Engineer: An exposed phenylalanine sits on a helix at this site on a DUF982 domain-containing protein from Rhizobiaceae. The binder is an antibody Fv.

Target sequence: MRNTSWEKPVHVTFGHLGTEYVKSPFEALALLTDRWPDMRGPEFVRARSACRAALDGRKSPEEARQQFEQAVSEARLYTH

Starting Fv: VH: QVQLVQSGAEVKKPGASVKVSCKAFGYTSTLYLLHWVRQAPGQGLEWVGWITIYQDYKRYAQKFQGRVTMTRDTSISTAYMELSRLRSDDTAVYYCARLDMETPHARFDYWGQGTMVTVSS VL: DIQMTQSPSSVSASVGDRVTIACQASQSISDWLNWYQQRPGKAPQLLIYKASTLQSGVPSRFSGSGSGTDFTLTINSLQPEDFATYYCQQAVSSPPTFGGGTKLEIK

The two are predicted to dock like this:
């Protein structure tokens, strides 16, 4: 498993539960598995795939980070 | 064959702490969340939190914030749940359960056998 | 938190009967609903995930249906080993939450 930390963490806000600073593909995959809202569309699917691929060394950590940001946007998990 | 094996039953007095272990066998992947769920006698299931064995990434239920500590030892594939300042209403069977991160279909597919924790004077 | 409500809280039935158990979510969970069976003195075991998909090794007499907020578990031709407590659980958001359980007793 190749879990490389992201230089630029992704900020994810879960309503009243606060903001998570997600620092790696492993942490991202954990959140996508544990607490993703019902709006699980195409970016959710792509983010899971990209994070698994990064952990396998098949995609770069930065590719996974960018795809995870798209899933965060799709699910509206950002600070307004 | 995946199996979760928990430590044995504990009897504690109010105010004490308890530490329950959950060891994973037969699974070579580290891509799972290890949840802790408890069940008071004759009651339903109550979520306590989760930890990943791969790294110290975890989440506690609000009710247990400040009293629960989850840790792990990656070298022996073991997770621990410690509950402090025990009260009689903490008497329950404590289960560990696996939630697989490999698929989007979140479910508790493997459960430990449970650890009875009895808190009494 | 998403509240899960099960009904009935208990049911008495005979071997061979058809039993239906209901579960209702406080908000839409799409089809992200799981069912567990818990025999006395044992840990829960996964029966059904994603509302209607049987876990490997689960007998075909078990079936699940529903989406959104209303879900059912059906047991056709009840067998002696089916006398247990059944729990639903939503898998859409944290924390995972369980229904209060339905105890199936022999008549």
């Amino acid at each position: 498993m190749r879990n490389t930390s992201w230089e630029k963490p992704v900020h994810v806000t879960f309503g009243h539960l606060g903001t998570e600073y997600v620092k790696s593909p492993f942490e991202a995959l954990a959140l996508l598995t544990d607490r993703w809202p019902d709006m699980r569309g195409p970016e959710f699917v792509r983010a899971r795939s990209a994070c698994r691929a990064a952990l396998d060394g098949r995609k770069s950590p930065e590719e996974a980070r960018q795809q995870f940001e798209q899933a965060v946007s799709e699910a509206r998990l950002y600070t307004h | 064959q995946v199996q979760l094996v928990q430590s044995g039953a504990e009897v504690k007095k109010p105010g004490a702490s308890v530490k329950v272990s959950c060891k994973a066998f037969g699974y070579t992947s580290t891509l799972y969340l290890l949840h802790w769920v408890r069940q008071a006698p004759g009651q339903g299931l109550e979520w306590v939190g989760w930890i990943t064995i791969y790294q110290d990434y975890k989440r506690y239920a609000q009710k247990f914030q400040g009293r629960v500590t989850m840790t792990r030892d990656t070298s022996i594939s073991t997770a621990y749940m410690e509950l402090s300042r025990l009260r009689s209403d903490d008497t329950a069977v404590y289960y560990c359960a696996r939630l697989d991160m490999e698929t989007p279909h979140a479910r508790f597919d493997y459960w430990g056998q449970g650890t009875m924790v009895t808190v009494s004077s | 938190d998403i509240q899960m409500t099960q009904s009935p809280s208990s049911v008495s039935a005979s071997v061979g009967d058809r039993v239906t158990i209901a579960c209702q979510a406080s908000q839409s969970i799409s089809d992200w609903l799981n069912w567990y069976q818990q025999r006395p003195g044992k840990a829960p075991q996964l029966l059904i995930y994603k509302a209607s998909t049987l876990q490997s090794g689960v007998p075909s007499r078990f079936s699940g249906s529903g989406s959104g907020t209303d879900f059912t578990l059906t047991i056709n031709s009840l067998q002696p080993e089916d006398f247990a407590t059944y729990y639903c659980q939503q898998a859409v958001s944290s924390p995972p939450t369980f229904g209060g359980g339905t105890k199936l007793e022999i008549k």

Analyst: Every structure here is modeled, so every binding effect is a prediction, not a measurement. HC and LC mark the antibody's heavy and light chains, each numbered sequentially. That phenylalanine is target F26.

Engineer: The first candidate pairs HC L99I in CDR-H3 with LC V92Y in CDR-L3. How does it fare?

Analyst: Predicted affinity is much higher, and this becomes the template, the design that further changes build on. HC 99 only grazes target T33 with either side chain. LC Y92 rests against target D38 as the valine does, but lacks its backbone hydrogen bond to target R40. HC L33 also gains contact with target T33. These small differences don't explain so large a gain, and neither change can take sole credit.

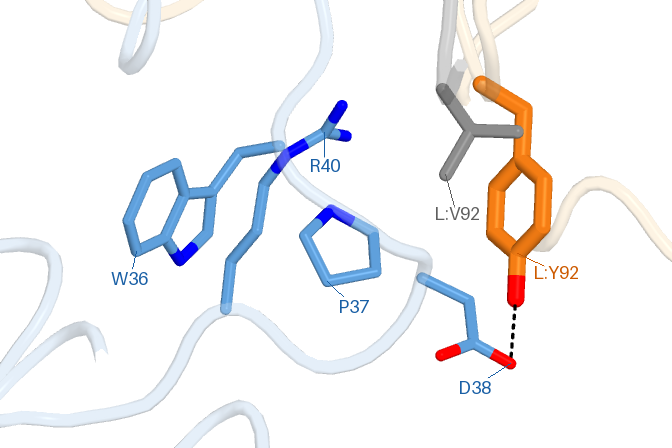
LC V92Y near target W36, P37, D38 and R40, with the old side chain gray, the new one orange and target residues blue. Throughout, dashed lines are the polar contacts of just the one model drawn; the description keeps to bonds found in a majority of the models.

Engineer: What about HC W50K in CDR-H2?

Analyst: It is expected to hurt, so the template stays. The tryptophan both packs against target D34 and hydrogen-bonds to it. Lysine offers a salt bridge instead, and nearby contacts rearrange, with HC H35 also bonding to that aspartate. Pairing the charges apparently doesn't make up for losing a broad, rigid ring.

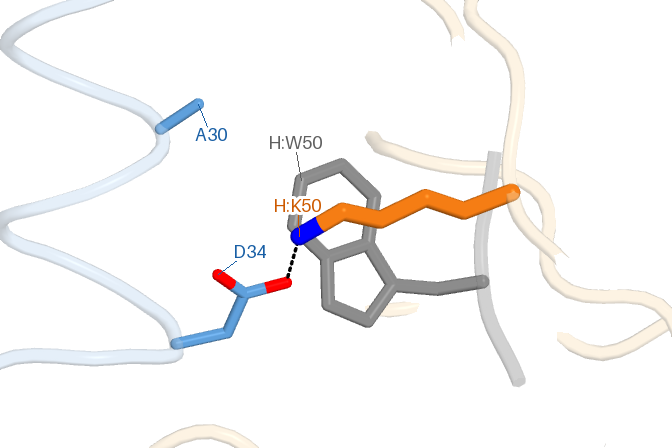
HC W50K beside target A30 and D34.

Engineer: And HC Y54D, in the same loop?

Analyst: Predicted affinity is much lower. The tyrosine lies against target M1, N3 and F26, while the aspartate candidate has no reliable modeled placement. A negative charge may be unwelcome beside the greasy methionine and phenylalanine.

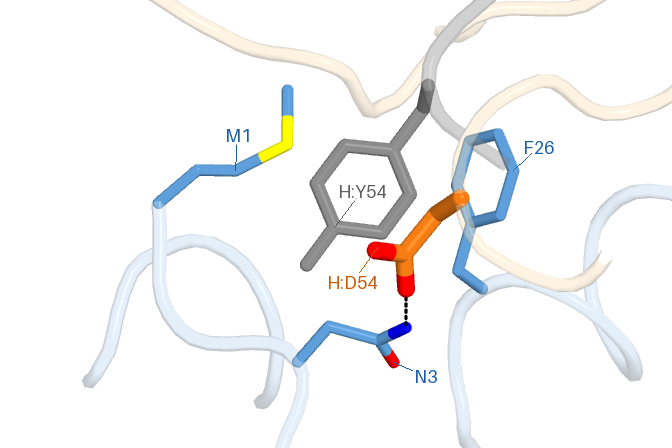
HC Y54D with target M1, N3 and F26.

Engineer: Suppose HC Y57D in CDR-H2 comes with LC S94F in CDR-L3.

Analyst: That pair is expected to hurt badly. In the template, HC Y57 covers target E27, A30 and L31 on the helix, and LC S94 meets target D34 and R35. The candidate's binding geometry is uncertain. Aspartate could repel target E27, or phenylalanine could crowd the serine's spot, but the effects can't be separated.

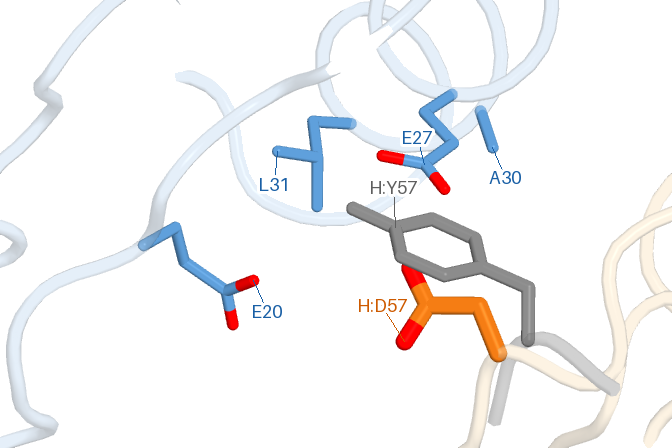
HC Y57D, overlaid on the template's pose, with target E20, E27, A30 and L31.

Engineer: How about HC Y57F together with HC D100N in CDR-H3?

Analyst: Predicted affinity is higher, and both changes enter the template. HC F57 keeps the packing against target E27, A30 and L31, so the hydroxyl seems dispensable. HC 100 only brushes target T33 before and after, while HC E102 gains a salt bridge to target R52. Removing a nearby negative charge may favor that bridge, though neither change appears alone.

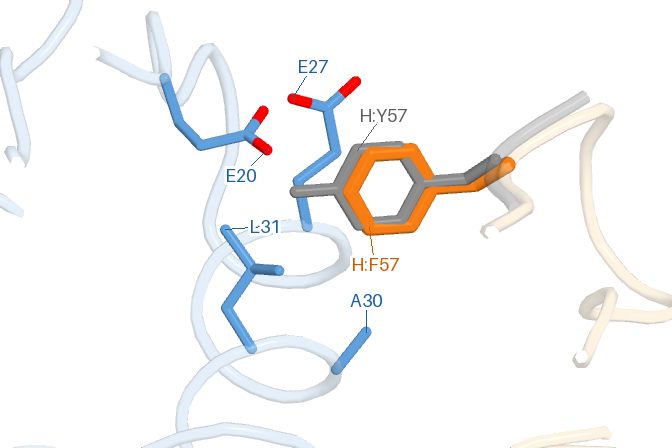
HC Y57F alongside target E20, E27, A30 and L31.

Engineer: What happens with HC P104D in CDR-H3 plus LC Y92V?

Analyst: Together they give much lower predicted affinity. In the current template, HC P104 sits against target F44 and R48. LC Y92 packs and hydrogen-bonds with target D38 and has a backbone hydrogen bond to target R40. No dependable pose emerges for the candidate. Losing proline's hold on the loop shape or the tyrosine's contacts could each matter.

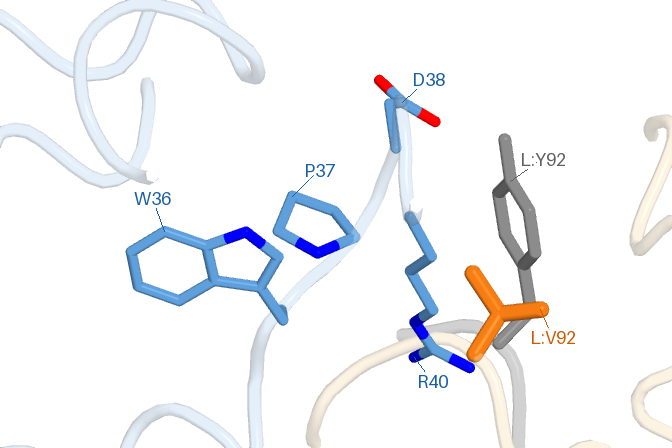
LC Y92V, superimposed on the template's pose, with target W36, P37, D38 and R40.

Engineer: What does HC A106R do in CDR-H3?

Analyst: It is expected to help, and the template takes it on. Alanine scarcely reaches target T33. Arginine hydrogen-bonds to the backbone of target T33, D34 and W36, and lies along target D34, R35 and M39. The helix ends here, and the exposed carbonyl oxygens at such an end suit a positive hydrogen-bond donor, which probably explains the gain. It comes despite LC Y92 losing its packing with target D38 and LC K50 approaching the like-charged target R40. LC W32 also switches from target R40 to M39.

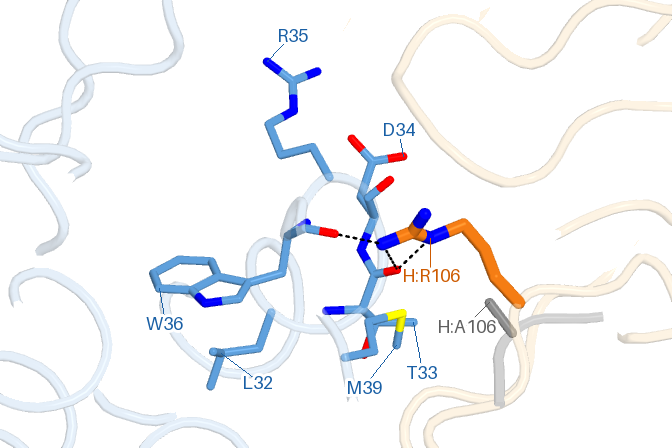
HC A106R among target L32, T33, D34, R35, W36 and M39.

Engineer: And HC T30S in CDR-H1?

Analyst: Predicted affinity is about the same, so the template keeps threonine. Either residue only skims target M1 and F26, which suggests the methyl group has little to do.

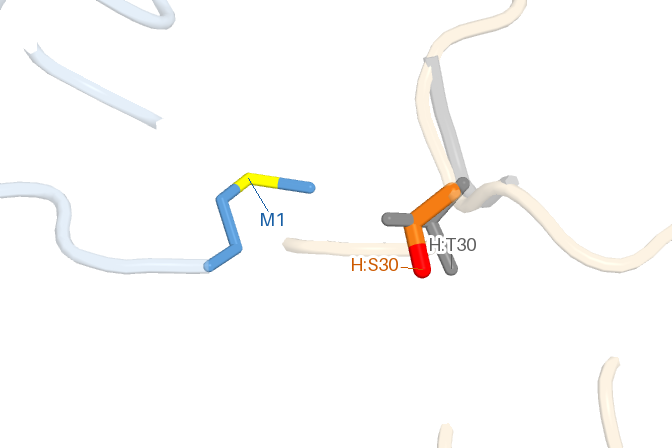
HC T30S near target M1.

Engineer: Take HC W50Y and HC R59Y together, both in CDR-H2.

Analyst: They are expected to hurt a great deal. HC Y50 still touches target D34 but lacks the tryptophan's hydrogen bond. HC R59 forms a salt bridge with target E20 while sitting close to the positive target R35. Tyrosine there packs and hydrogen-bonds with target R35, but gives up the bridge. The lost bonds to the two acids seem to outweigh the relief from repulsion, in unknown shares.

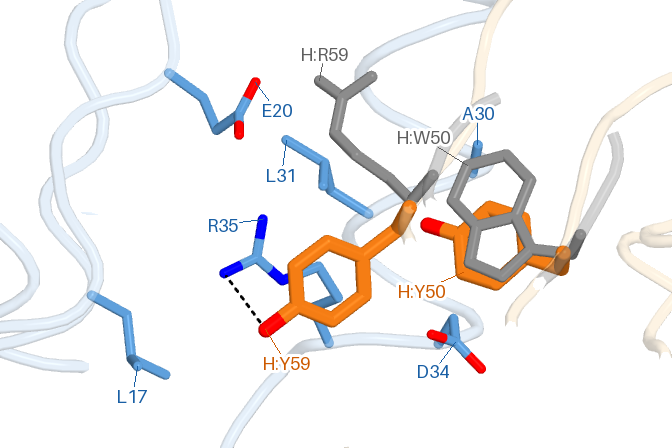
HC W50Y and HC R59Y with target L17, E20, A30, L31, D34 and R35.

Engineer: What of HC M101T in CDR-H3 with LC W32Y in CDR-L1?

Analyst: Predicted affinity is far lower. HC M101 stretches across target F26, L29, A30 and T33, with a backbone hydrogen bond to target R48, and LC W32 leans on target M39. The candidate can't be placed with confidence. A short, branched threonine plausibly fails to cover that largely nonpolar patch, but the LC change may contribute.

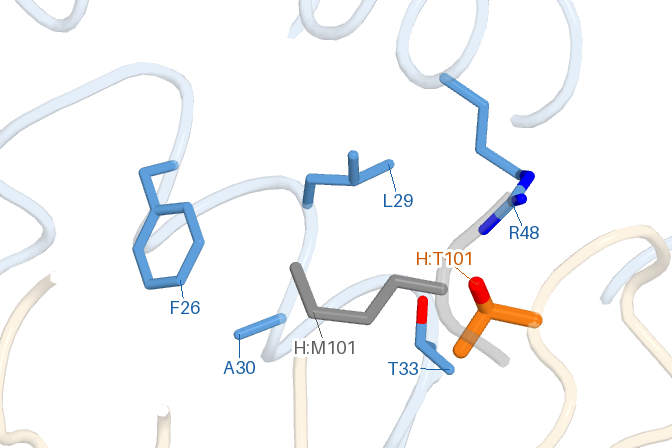
HC M101T, laid onto the template's pose, with target F26, L29, A30, T33 and R48.

Engineer: Back in CDR-H2, how does HC Y54S compare?

Analyst: It leaves predicted affinity essentially level, and the template is unchanged. The tyrosine's packing against target M1, N3 and F26 shrinks to glancing contact with target M1 and F26, while HC L33 picks up target T33. The ring therefore looks optional, and the trouble with aspartate here more likely comes from its charge.

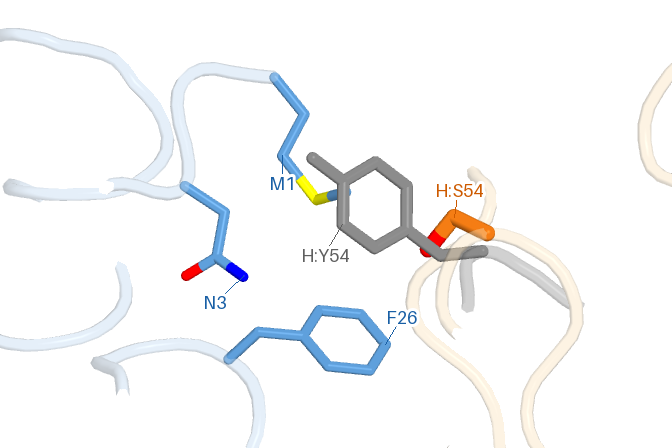
HC Y54S beside target M1, N3 and F26.

Engineer: And HC R59S combined with LC D31G in CDR-L1?

Analyst: This candidate has much lower predicted affinity. Both changes remove a salt bridge: HC R59 to target E20, and LC D31 to target R40. Serine hardly reaches target R35, and glycine makes no lasting contact. Either loss could be responsible, or both.

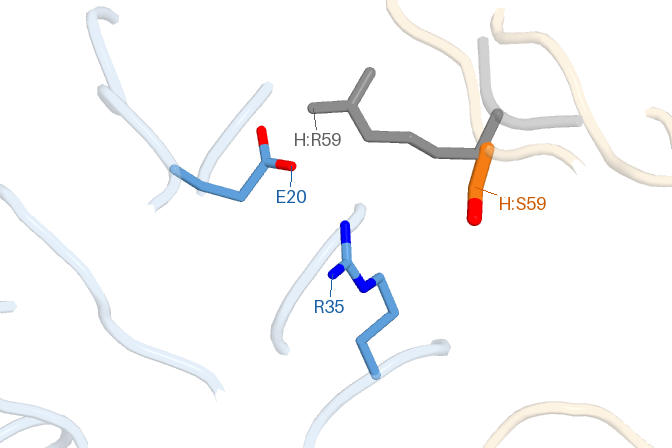
HC R59S with target E20 and R35.

Engineer: What about HC R59T alone?

Analyst: It is expected to hurt. Threonine nestles against target R35, but the bridge to target E20 goes, as does the bond from HC R106 to the target D34 backbone. Extra packing by HC L33 and HC W50 doesn't compensate. Every replacement at HC 59 loses that bridge, which suggests it is worth the nearby like charge.

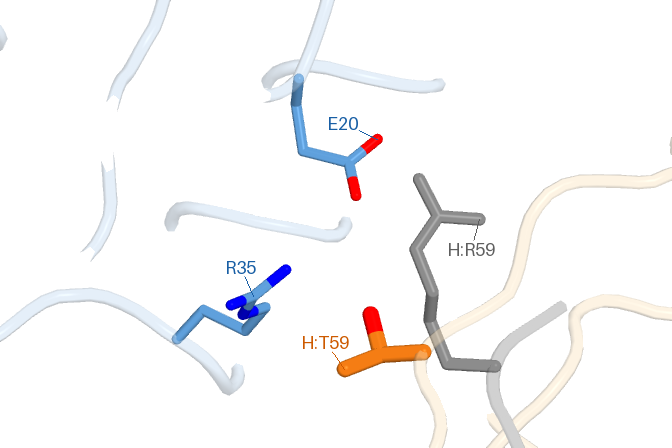
HC R59T near target E20 and R35.

Engineer: How does HC L33F in CDR-H1 do?

Analyst: Its predicted affinity is far lower. Leucine fits against target A30 and D34. Phenylalanine adds target T33, but the pose shifts and HC Y54 loses target M1, N3 and F26. Since serine is tolerated at HC 54, those losses alone are a weak explanation. More likely, the larger ring disturbs how the whole antibody sits on the helix.

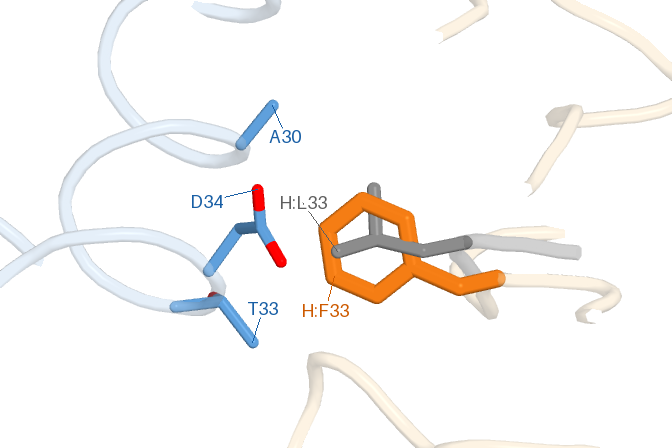
HC L33F against target A30, T33 and D34.

Engineer: Suppose HC R106K is paired with LC W32Y.

Analyst: The expected effect is neutral, and the template stands. Lysine keeps only the bond to the target D34 backbone from arginine's network. LC Y32 retains contact with target M39 and adds a hydrogen bond to target R40. The changes may offset each other, or both may be mild. Tolerance of LC Y32 here also points toward HC M101T as the problem in the earlier pair, without proving it.

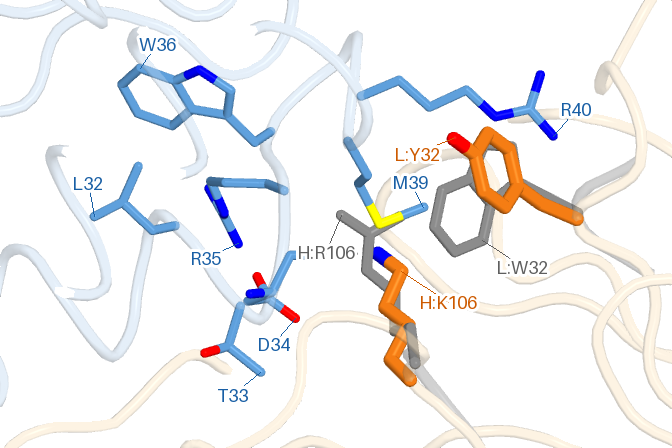
HC R106K and LC W32Y with target L32, T33, D34, R35, W36, M39 and R40.

Engineer: And HC F57K in CDR-H2?

Analyst: That change is expected to hurt severely. Phenylalanine covers target E27, A30 and L31, whereas lysine yields no trustworthy pose. Although lysine could in principle pair with the glutamate, this patch seems to prefer a flat, nonpolar ring to either charge.

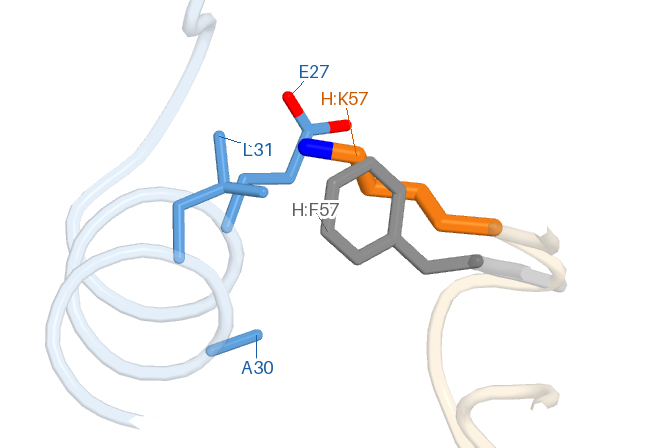
HC F57K, overlaid on the template's pose, with target E27, A30 and L31.

Engineer: Which design comes out best overall?

Analyst: The template carrying HC Y57F, L99I, D100N and A106R with LC V92Y. Its predicted affinity is much higher than the starting Fv's, and its interface is modeled with confidence.

Final Fv: VH: QVQLVQSGAEVKKPGASVKVSCKAFGYTSTLYLLHWVRQAPGQGLEWVGWITIYQDFKRYAQKFQGRVTMTRDTSISTAYMELSRLRSDDTAVYYCARINMETPHRRFDYWGQGTMVTVSS VL: DIQMTQSPSSVSASVGDRVTIACQASQSISDWLNWYQQRPGKAPQLLIYKASTLQSGVPSRFSGSGSGTDFTLTINSLQPEDFATYYCQQAYSSPPTFGGGTKLEIK

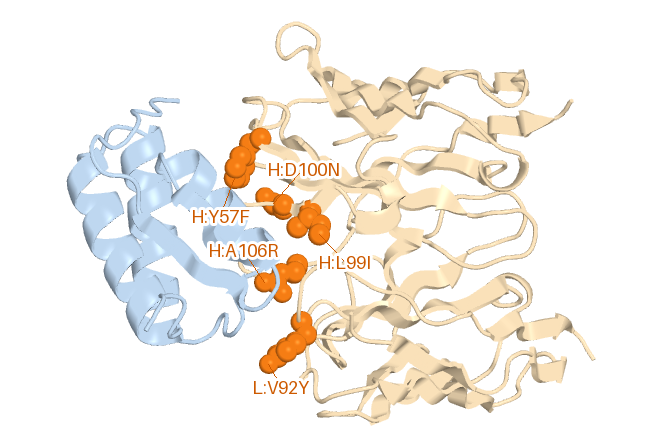
The whole final complex, with the target pale blue, the binder pale orange and side chains that differ from the start as orange spheres.

Engineer: So what does this target want from a binder?

Analyst: The predictions favor a snug, nonpolar cover for the helix from target F26 to D34: an aromatic ring at HC 57, leucine at HC 33 and probably methionine at HC 101. Around that, they favor tryptophan at HC 50 bonding to target D34, arginine at HC 59 pairing with target E20, and a long positive side chain at HC 106 reaching the backbone at the helix's end. HC P104, LC D31 and LC Y92 look worth keeping, though that evidence comes only from paired changes. HC 30 and HC 54 both accept serine. The predictions argue against charge at HC 57, aspartate at HC 54, extra bulk at HC 33, and giving up the HC 50 ring or the HC 59 salt bridge.